# A Nanobody on a Strand-Rich Face of an Archaeal Enzyme, Change by Change

The target is a probable cyclic pyranopterin monophosphate synthase from Archaea, possibly a single domain of the full protein. Enzymes of this family take part in making the molybdenum cofactor.

Target: MVDISGKGVSLREAVAEGFIRLRPSTVELIRDGKVEKGDVITVAKTAGILAAKRTPDLLPLCHPIPLEKVDVDVSLETNGIRVTSRVMAHYKTGVEMEALTAASVALLTVWDMVKKYEKNDQGQYPETSIENIRVVSKIKI

The site is mostly β-strand. Acidic residues (E13, E17, D73, E77) sit among basic ones (R21, R82, R86, R134), with greasy residues such as V15, V136, I139 and I141 between them. A binder therefore meets charge and hydrophobic surface side by side.

The binder is a nanobody, numbered here sequentially along its chain.

Starting design: EVQLVESGGGVVQPGGSLRLSCVASRIDISGNIMAWYRQTPGNQRDWLATINYDGITAYADSVKGRFTVSRDNAKNTVYLQMNSLRPEDTALYYCRDIFQSYWGQGTLVTVSS

A model of the two together, with the target as the first chain:
Amino acid sequence: MVDISGKGVSLREAVAEGFIRLRPSTVELIRDGKVEKGDVITVAKTAGILAAKRTPDLLPLCHPIPLEKVDVDVSLETNGIRVTSRVMAHYKTGVEMEALTAASVALLTVWDMVKKYEKNDQGQYPETSIENIRVVSKIKI
Amino acid sequence: EVQLVESGGGVVQPGGSLRLSCVASRIDISGNIMAWYRQTPGNQRDWLATINYDGITAYADSVKGRFTVSRDNAKNTVYLQMNSLRPEDTALYYCRDIFQSYWGQGTLVTVSS
């Protein structure tokens, strides 16, 4: 855990994204609102927002940061789902781990909600993967 | 309806340069985070570069030092200057408003001799 006691407060913003590869048929179930467990987009957004607030509980060396804005966007593509997260705070350290955590948990939530449609006859996931979780913007003002 | 229209794609030789433009309509992008992506057949759209509303930029390692993103808020336009182009840069290039989930239709860049 880095010592930040001597640092000044500034505006911190981070944007992260990631992608879950899904069968096109699964994406169409999501689009049509036909997933048995419920509304994938809404549940994934909510899970990502809650996860951002829980980041220091999951990542033991992260400082607890009072977050001021958490947005999670869930966008359907032909062969999967793209998640984009934006986190803002005024604080002594950056919020990129909060953005990464939000995107990651939203993607895990998508997987959990659609796993029934992604398994093969042996219960394996031959086509499903979470890919390219990354920070795409980081701002300190 | 909000539209992002990419242009400036074409055929170029390896080592060449192109400048892509993305003109937004029915949305003011001056306060928004804008990005460029590219896509090859059978793959997801890959992030290349971001430009924030304060002008701060970020790049994927594959294009850092070769590509430069910029914006002209008075023209509601984002640019991608692509230098030292390689055959692996051949792709459909998209402009995106990250949080409004708006994408353009793409502009094709082909790098071949």

In the starting model, the binder's R96, in CDR3, forms a salt bridge with the target's E17 and a hydrogen bond with T84. Nearby, F99 packs across V15, D71, T84, S85 and R86, while S101 hydrogen-bonds to D73. In CDR2, T50 bonds to the backbone of V136, N52 to S137, and Y53 to E13. Framework residues Y37, Q44, R45 and W47 also take part.

Structures and outcomes alike are computed, not measured: the effect of each change is inferred from how a structure prediction model rates the interface.

## 1. I98→F

The first variant changes one CDR3 residue, I98→F, and is predicted to weaken binding greatly. In the parent, I98 only grazes the target's V15, T84 and V136. With phenylalanine, the model no longer settles on a reliable placement, so there are no new contacts to compare. Both side chains are hydrophobic, so the added size of the aromatic ring may be the problem. The parent stays as it was.

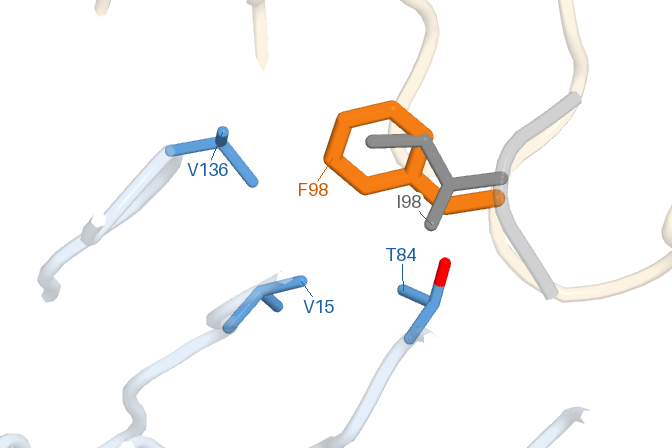
Close-up of I98→F, laid onto the earlier design's pose, with the old side chain in gray, the new one in orange and target residues V15, T84 and V136 in blue. Here and below, any dashes link polar atoms that lie close in one sampled model; the description keeps to bonds found in a majority of the models.

## 2. I33→A / F99→Y

This variant pairs I33→A in CDR1 with F99→Y in CDR3, and its predicted affinity increases. The new Y99 hydrogen-bonds to the target's E13 and packs on E13 and R86, in place of the broader packing of F99. Residue 33 makes only slight contact either way: isoleucine near E13 and V15, alanine near S137.

Elsewhere, Q44 gains a hydrogen bond to R82, R96 is no longer crowded by that arginine, and Y53 loses its bond to E13. Tyrosine probably suits this spot because it keeps an aromatic ring while adding a polar group beside a charged residue. The two changes are not separated, however, so neither can claim the gain. Both carry forward in the new parent.

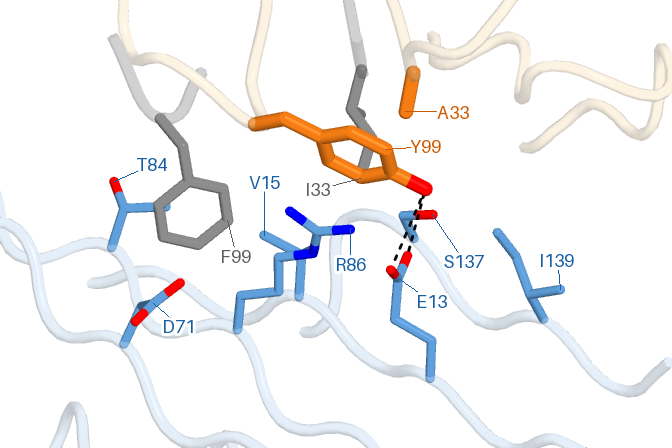
Close-up of I33→A and F99→Y, with target residues E13, V15, R86 and S137 among those drawn.

## 3. R96→K / Y99→D

Here two CDR3 residues change together, R96→K and Y99→D, and the result is a large predicted loss. The parent's R96 holds E17 through a salt bridge and T84 through a hydrogen bond, while Y99 serves E13 and R86. The model finds no dependable pose for the variant. Lysine keeps the positive charge, but aspartate would bring a negative one towards E13, which may repel it. The pair leaves open how much each change costs, and the parent is kept.

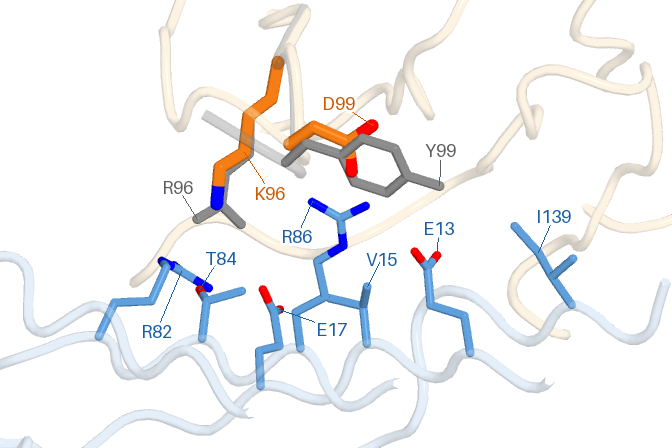
Close-up of R96→K and Y99→D, laid onto the earlier design's pose, with target residues E13, E17, T84 and R86 among those drawn.

## 4. Y99→L / Q100→K

The next variant joins Y99→L to its CDR3 neighbor Q100→K. Predicted affinity decreases sharply, and the placement becomes unreliable. Y99 is the residue with known work to do, bonding to E13 and packing on E13 and R86; Q100 has no lasting contact with the target. Leucine cannot replace the hydrogen bond to E13, which may explain part of the loss, but the contribution of Q100→K is unclear. The parent does not change.

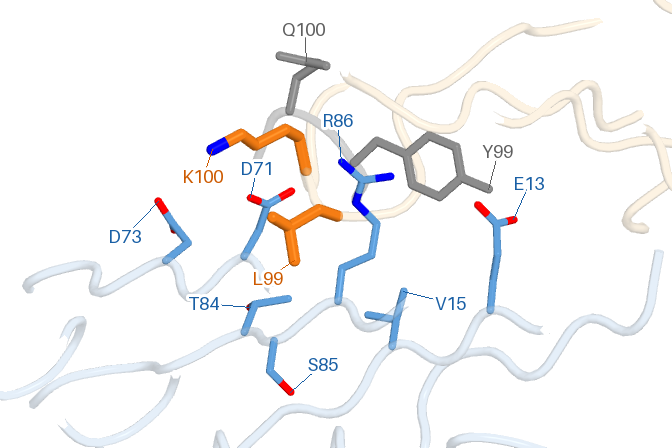
Close-up of Y99→L and Q100→K, with target residues E13, V15, D73 and R86 among those drawn.

## 5. S101→N

A single change near the end of CDR3, S101→N, is predicted to strengthen binding. Serine makes one hydrogen bond, to the target's D73. Asparagine keeps that bond, adds another to S75 and packs on D73. Its longer polar side chain probably lets it engage both residues. The model also brings R96 back close to R82, a pairing of like charges that does not cancel the predicted gain. N101 joins the parent.

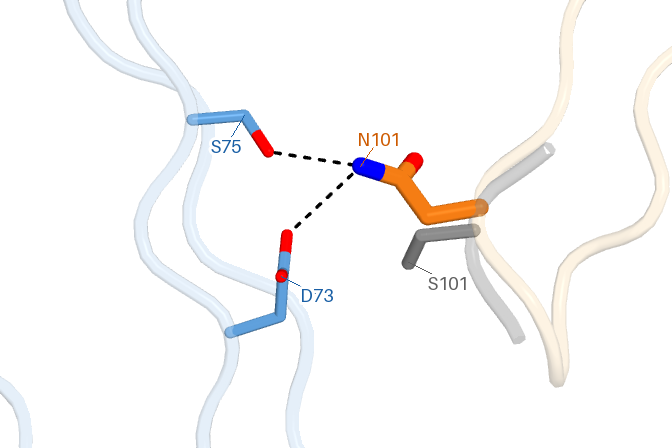
Close-up of S101→N, with target residues D73 and S75 drawn.

## 6. N32→Y / Y53→S

This variant combines N32→Y in CDR1 with Y53→S in CDR2, and is predicted to bind far less well. Y53 packs on the target's I139 in the parent; S53 has no lasting contact. Residue 32 has none before or after the change.

Two contacts do appear: the backbone of G42 hydrogen-bonds to N79, and Y99 packs on V15. They do not make up the difference. A small polar serine is a poor substitute for an aromatic ring over isoleucine, which may account for some of the drop, though N32→Y is not ruled out as a contributor. The parent stands.

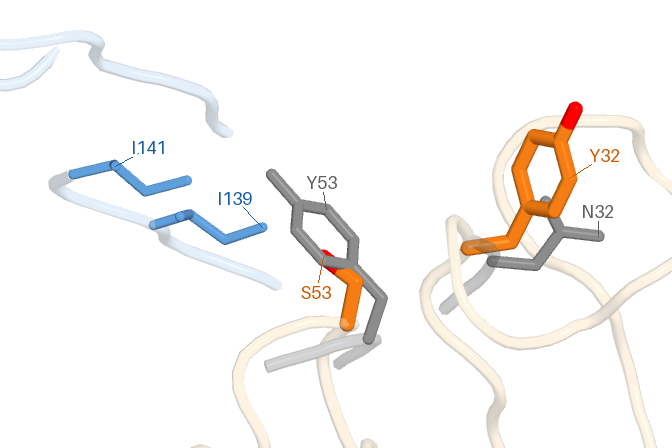
Close-up of N32→Y and Y53→S, with target residues I139 and I141 drawn.

## 7. R96→L / Y99→V

Two CDR3 residues become aliphatic, R96→L and Y99→V, for another large predicted loss. The parent's R96 pairs with E17 and bonds to T84, and its Y99 bonds to E13. No trustworthy pose remains. Neither leucine nor valine offers charge or a hydrogen-bonding side chain, which probably leaves the two glutamates poorly matched. The changes share the blame, and neither is adopted.

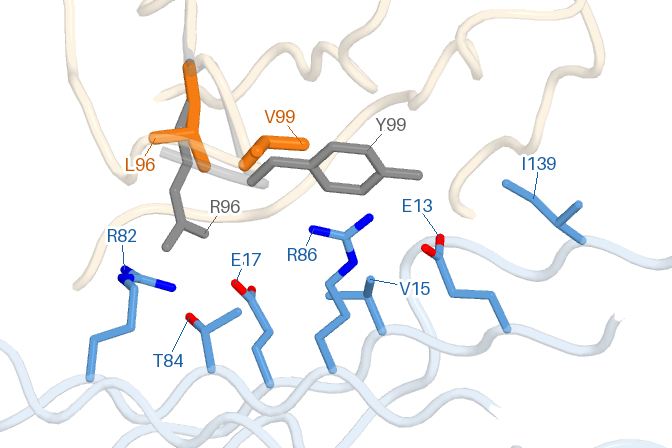
Close-up of R96→L and Y99→V, laid onto the earlier design's pose, with target residues E13, E17, T84 and R86 among those drawn.

## 8. R96→E

Now R96→E is tried alone, and it is predicted to weaken binding severely. The parent's arginine lies between a partner, E17, and a like-charged neighbor, R82, while also bonding to T84. Glutamate might have been expected to suit R82, but it would face E17 with the same negative charge. That repulsion is a likely reason why the model loses its confidence in the pose. R96 remains in the parent.

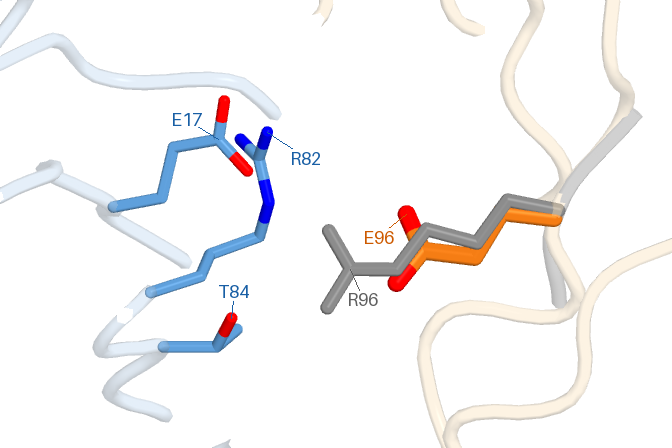
Close-up of R96→E, laid onto the earlier design's pose, with target residues E17, R82 and T84 drawn.

## 9. Y99→L

With no companion this time, Y99→L still lowers predicted affinity: a clear loss, but not a collapse. The model keeps a readable interface in which L99 packs on V15 and R86. The hydrogen bond to E13 is gone, and I98 no longer packs on V15. Leucine supplies grease but no polar group, which probably explains why its packing falls short of tyrosine's mixed contacts. The parent keeps Y99.

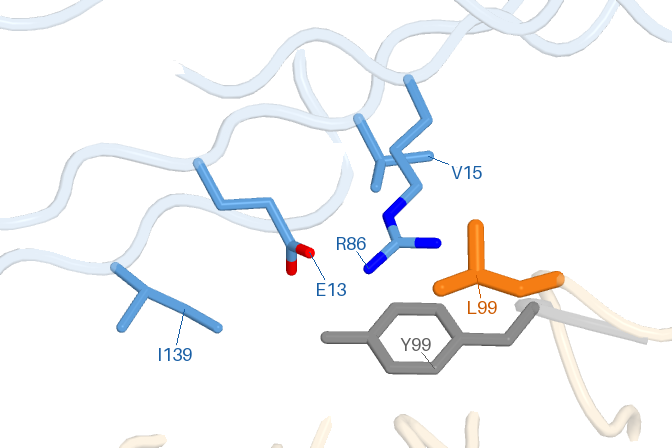
Close-up of Y99→L, with target residues E13, V15, R86 and I139 drawn.

## 10. T50→G / Y53→R

Attention returns to CDR2 with T50→G and Y53→R, a pair that brings a large predicted loss. In the parent, T50's side chain hydrogen-bonds to the backbone of V136, and Y53 packs on I139. The variant has no reliable pose. Glycine has no side chain to make the first contact, and arginine puts a charge where the target is greasy; either could contribute. The parent is unchanged.

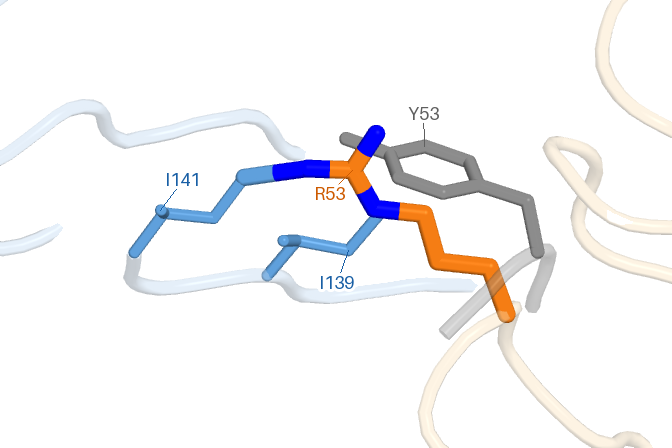
Close-up of Y53→R, with target residues I139 and I141 drawn.

## 11. I98→T / Y99→K

This CDR3 variant makes I98→T and Y99→K together, and predicted affinity falls steeply. The parent's I98 packs on V15, while Y99 bonds to E13 and packs on E13 and R86. Lysine's positive charge might seem a match for E13, yet the model cannot place the variant convincingly. Threonine's more polar side chain may suit V15 less well, and lysine would bring a like charge towards R86. The parent goes forward without either change.

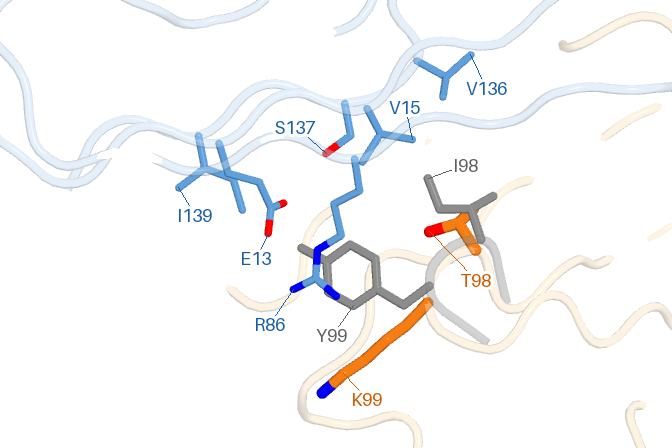
Close-up of I98→T and Y99→K, laid onto the earlier design's pose, with target residues E13, V15 and R86 among those drawn.

## 12. I98→M / Y99→S

The same two positions change again, to I98→M and Y99→S, and again the predicted loss is large, with no dependable pose. Methionine is still hydrophobic, as the V15 contact would seem to ask. Serine is polar but small, with no ring to pack on E13 and R86, so the loss of tyrosine's bulk may matter here. The pairing cannot show whether methionine alone would be tolerated. The parent holds.

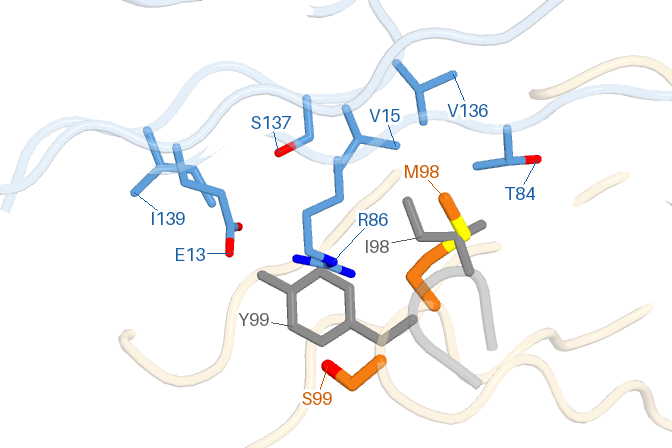
Close-up of I98→M and Y99→S, with target residues E13, V15, T84 and R86 among those drawn.

## 13. A33→V / I56→E

This variant joins A33→V in CDR1 to I56→E in CDR2, and is predicted to strengthen binding. A33 has no lasting contact in the parent, whereas V33 lightly touches E13, S137 and I139. Residue 56 has none in either version.

Other residues gain more: Q44 hydrogen-bonds to E131, and N52 adds a bond to the backbone of K138. Valine's modest extra bulk may help fill the space near I139, but the contacts do not show what glutamate contributes, if anything. Both changes enter the parent.

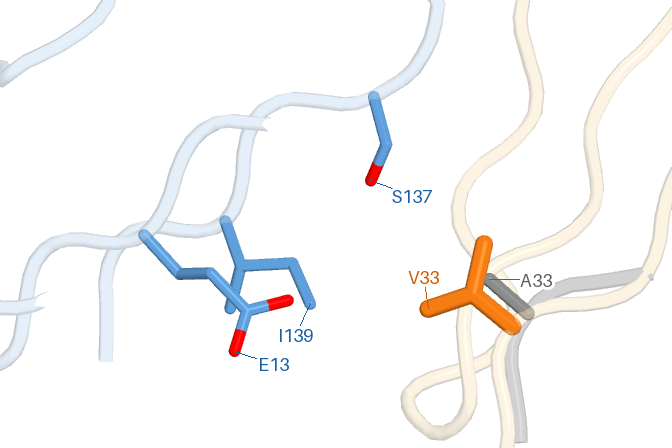
Close-up of A33→V, with target residues E13, S137 and I139 drawn.

## 14. N52→V

One CDR2 change, N52→V, produces a large predicted loss. Asparagine hydrogen-bonds to S137 and to the backbone of K138 while packing on I139; valine keeps only the packing. The binder also shifts on the site. D46 loses its salt bridge with R134, and W47 and T50 no longer pack on V136. Valine's side chain cannot hydrogen-bond, which is probably where the trouble begins. N52 stays in the parent.

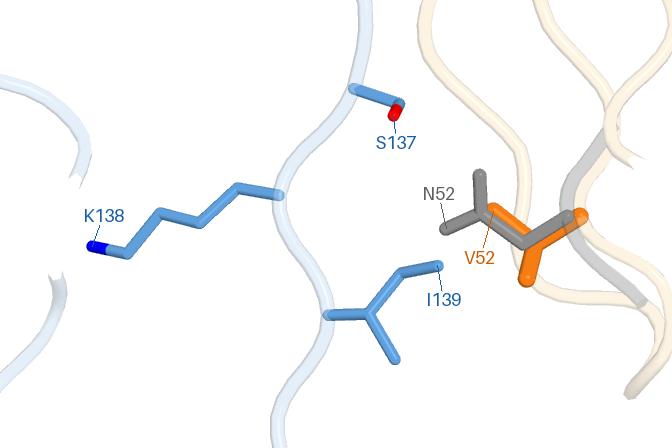
Close-up of N52→V, with target residues S137, K138 and I139 drawn.

## 15. V33→F / Y53→I

Next come V33→F in CDR1 and Y53→I in CDR2, and the variant is predicted to bind much more weakly. V33 touches E13, S137 and I139 only lightly, while Y53 packs on I139 and I141. Isoleucine is hydrophobic too, so greasiness alone does not rescue the pair. Phenylalanine may simply be too large for position 33, but with no reliable pose and two changes at once, that remains a guess. The parent is retained.

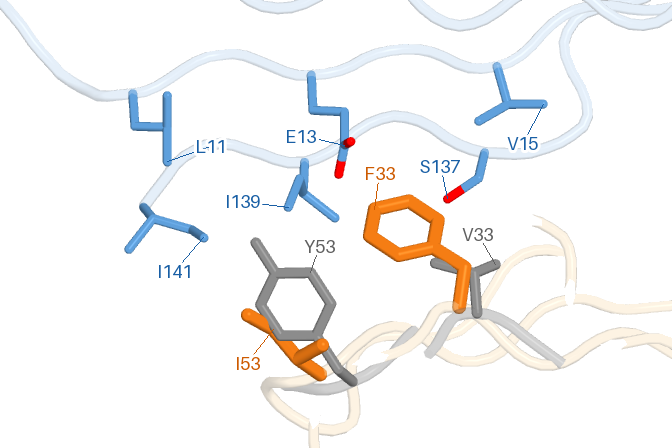
Close-up of V33→F and Y53→I, with target residues E13, S137, I139 and I141 among those drawn.

## 16. N52→Y / R96→T

The last variant pairs N52→Y in CDR2 with R96→T in CDR3, and its predicted affinity drops heavily. N52 bonds to S137 and the backbone of K138; R96 pairs with E17 and bonds to T84. The model offers no confident arrangement in their place. Threonine is uncharged and cannot form the salt bridge with E17, a probable part of the cost, while the share due to the bulkier tyrosine is unknown. The parent survives as the overall best.

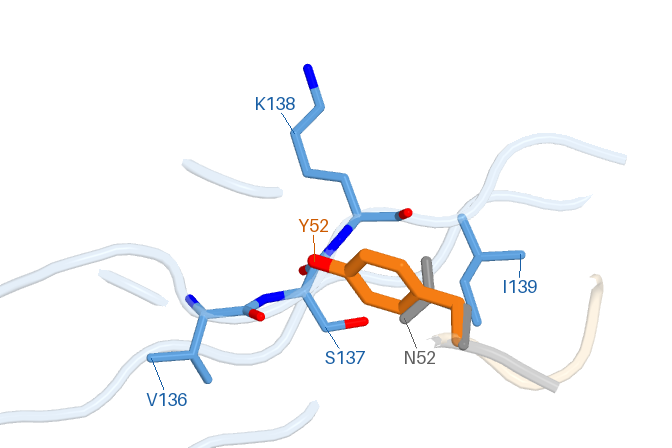
Close-up of N52→Y, laid onto the earlier design's pose, with target residues V136, S137, K138 and I139 drawn.

## The final design

The best design is the variant from trial 13. It differs from the start by I33→V, I56→E, F99→Y and S101→N, and is predicted to bind far better.

Final design: EVQLVESGGGVVQPGGSLRLSCVASRIDISGNVMAWYRQTPGNQRDWLATINYDGETAYADSVKGRFTVSRDNAKNTVYLQMNSLRPEDTALYYCRDIYQNYWGQGTLVTVSS

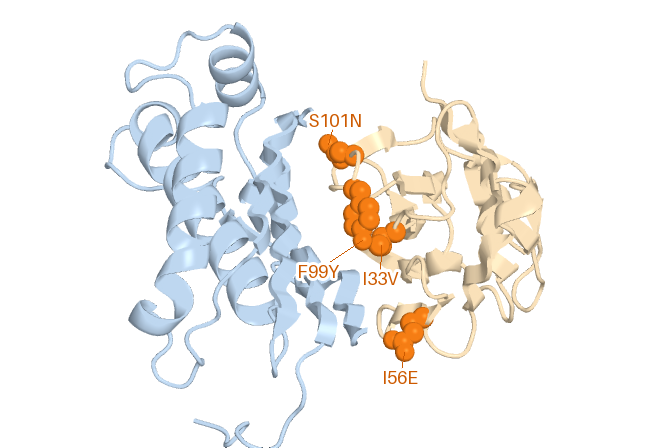
The whole final complex, with the target in pale blue, the binder in pale orange and the side chains that differ from the start as orange spheres.

## What this target wants from a binder

The predictions favor a CDR3 that answers the target's charges precisely. Position 96 wants arginine, for E17 and T84: glutamate alone brings a large predicted loss, and lysine, leucine and threonine fail only in company, so their own costs are less certain. Position 99 favors tyrosine, which combines a ring with a hydrogen bond to E13. Leucine alone is clearly worse there, and aspartate, valine, lysine and serine all appear in losing pairs. Position 101 favors asparagine, which reaches both D73 and S75.

Position 98 favors isoleucine against V15. Phenylalanine alone is costly, while threonine and methionine were tried only alongside changes at 99.

In CDR2, N52 appears to need its hydrogen-bonding side chain, since valine keeps the packing but loses the pose. Y53 seems best left as an aromatic over I139 and I141, and T50 as a side chain that can bond to the backbone of V136, though neither was tested alone. At position 33, a small aliphatic residue such as valine is the safer choice, with phenylalanine doubtful.

The framework matters too: in the final model, R45 pairs with E77 and D46 with R134. The things to avoid are negative charge facing E17, purely greasy replacements where a hydrogen bond is at work, and extra bulk at position 98. Whether the final design binds in reality is still unknown.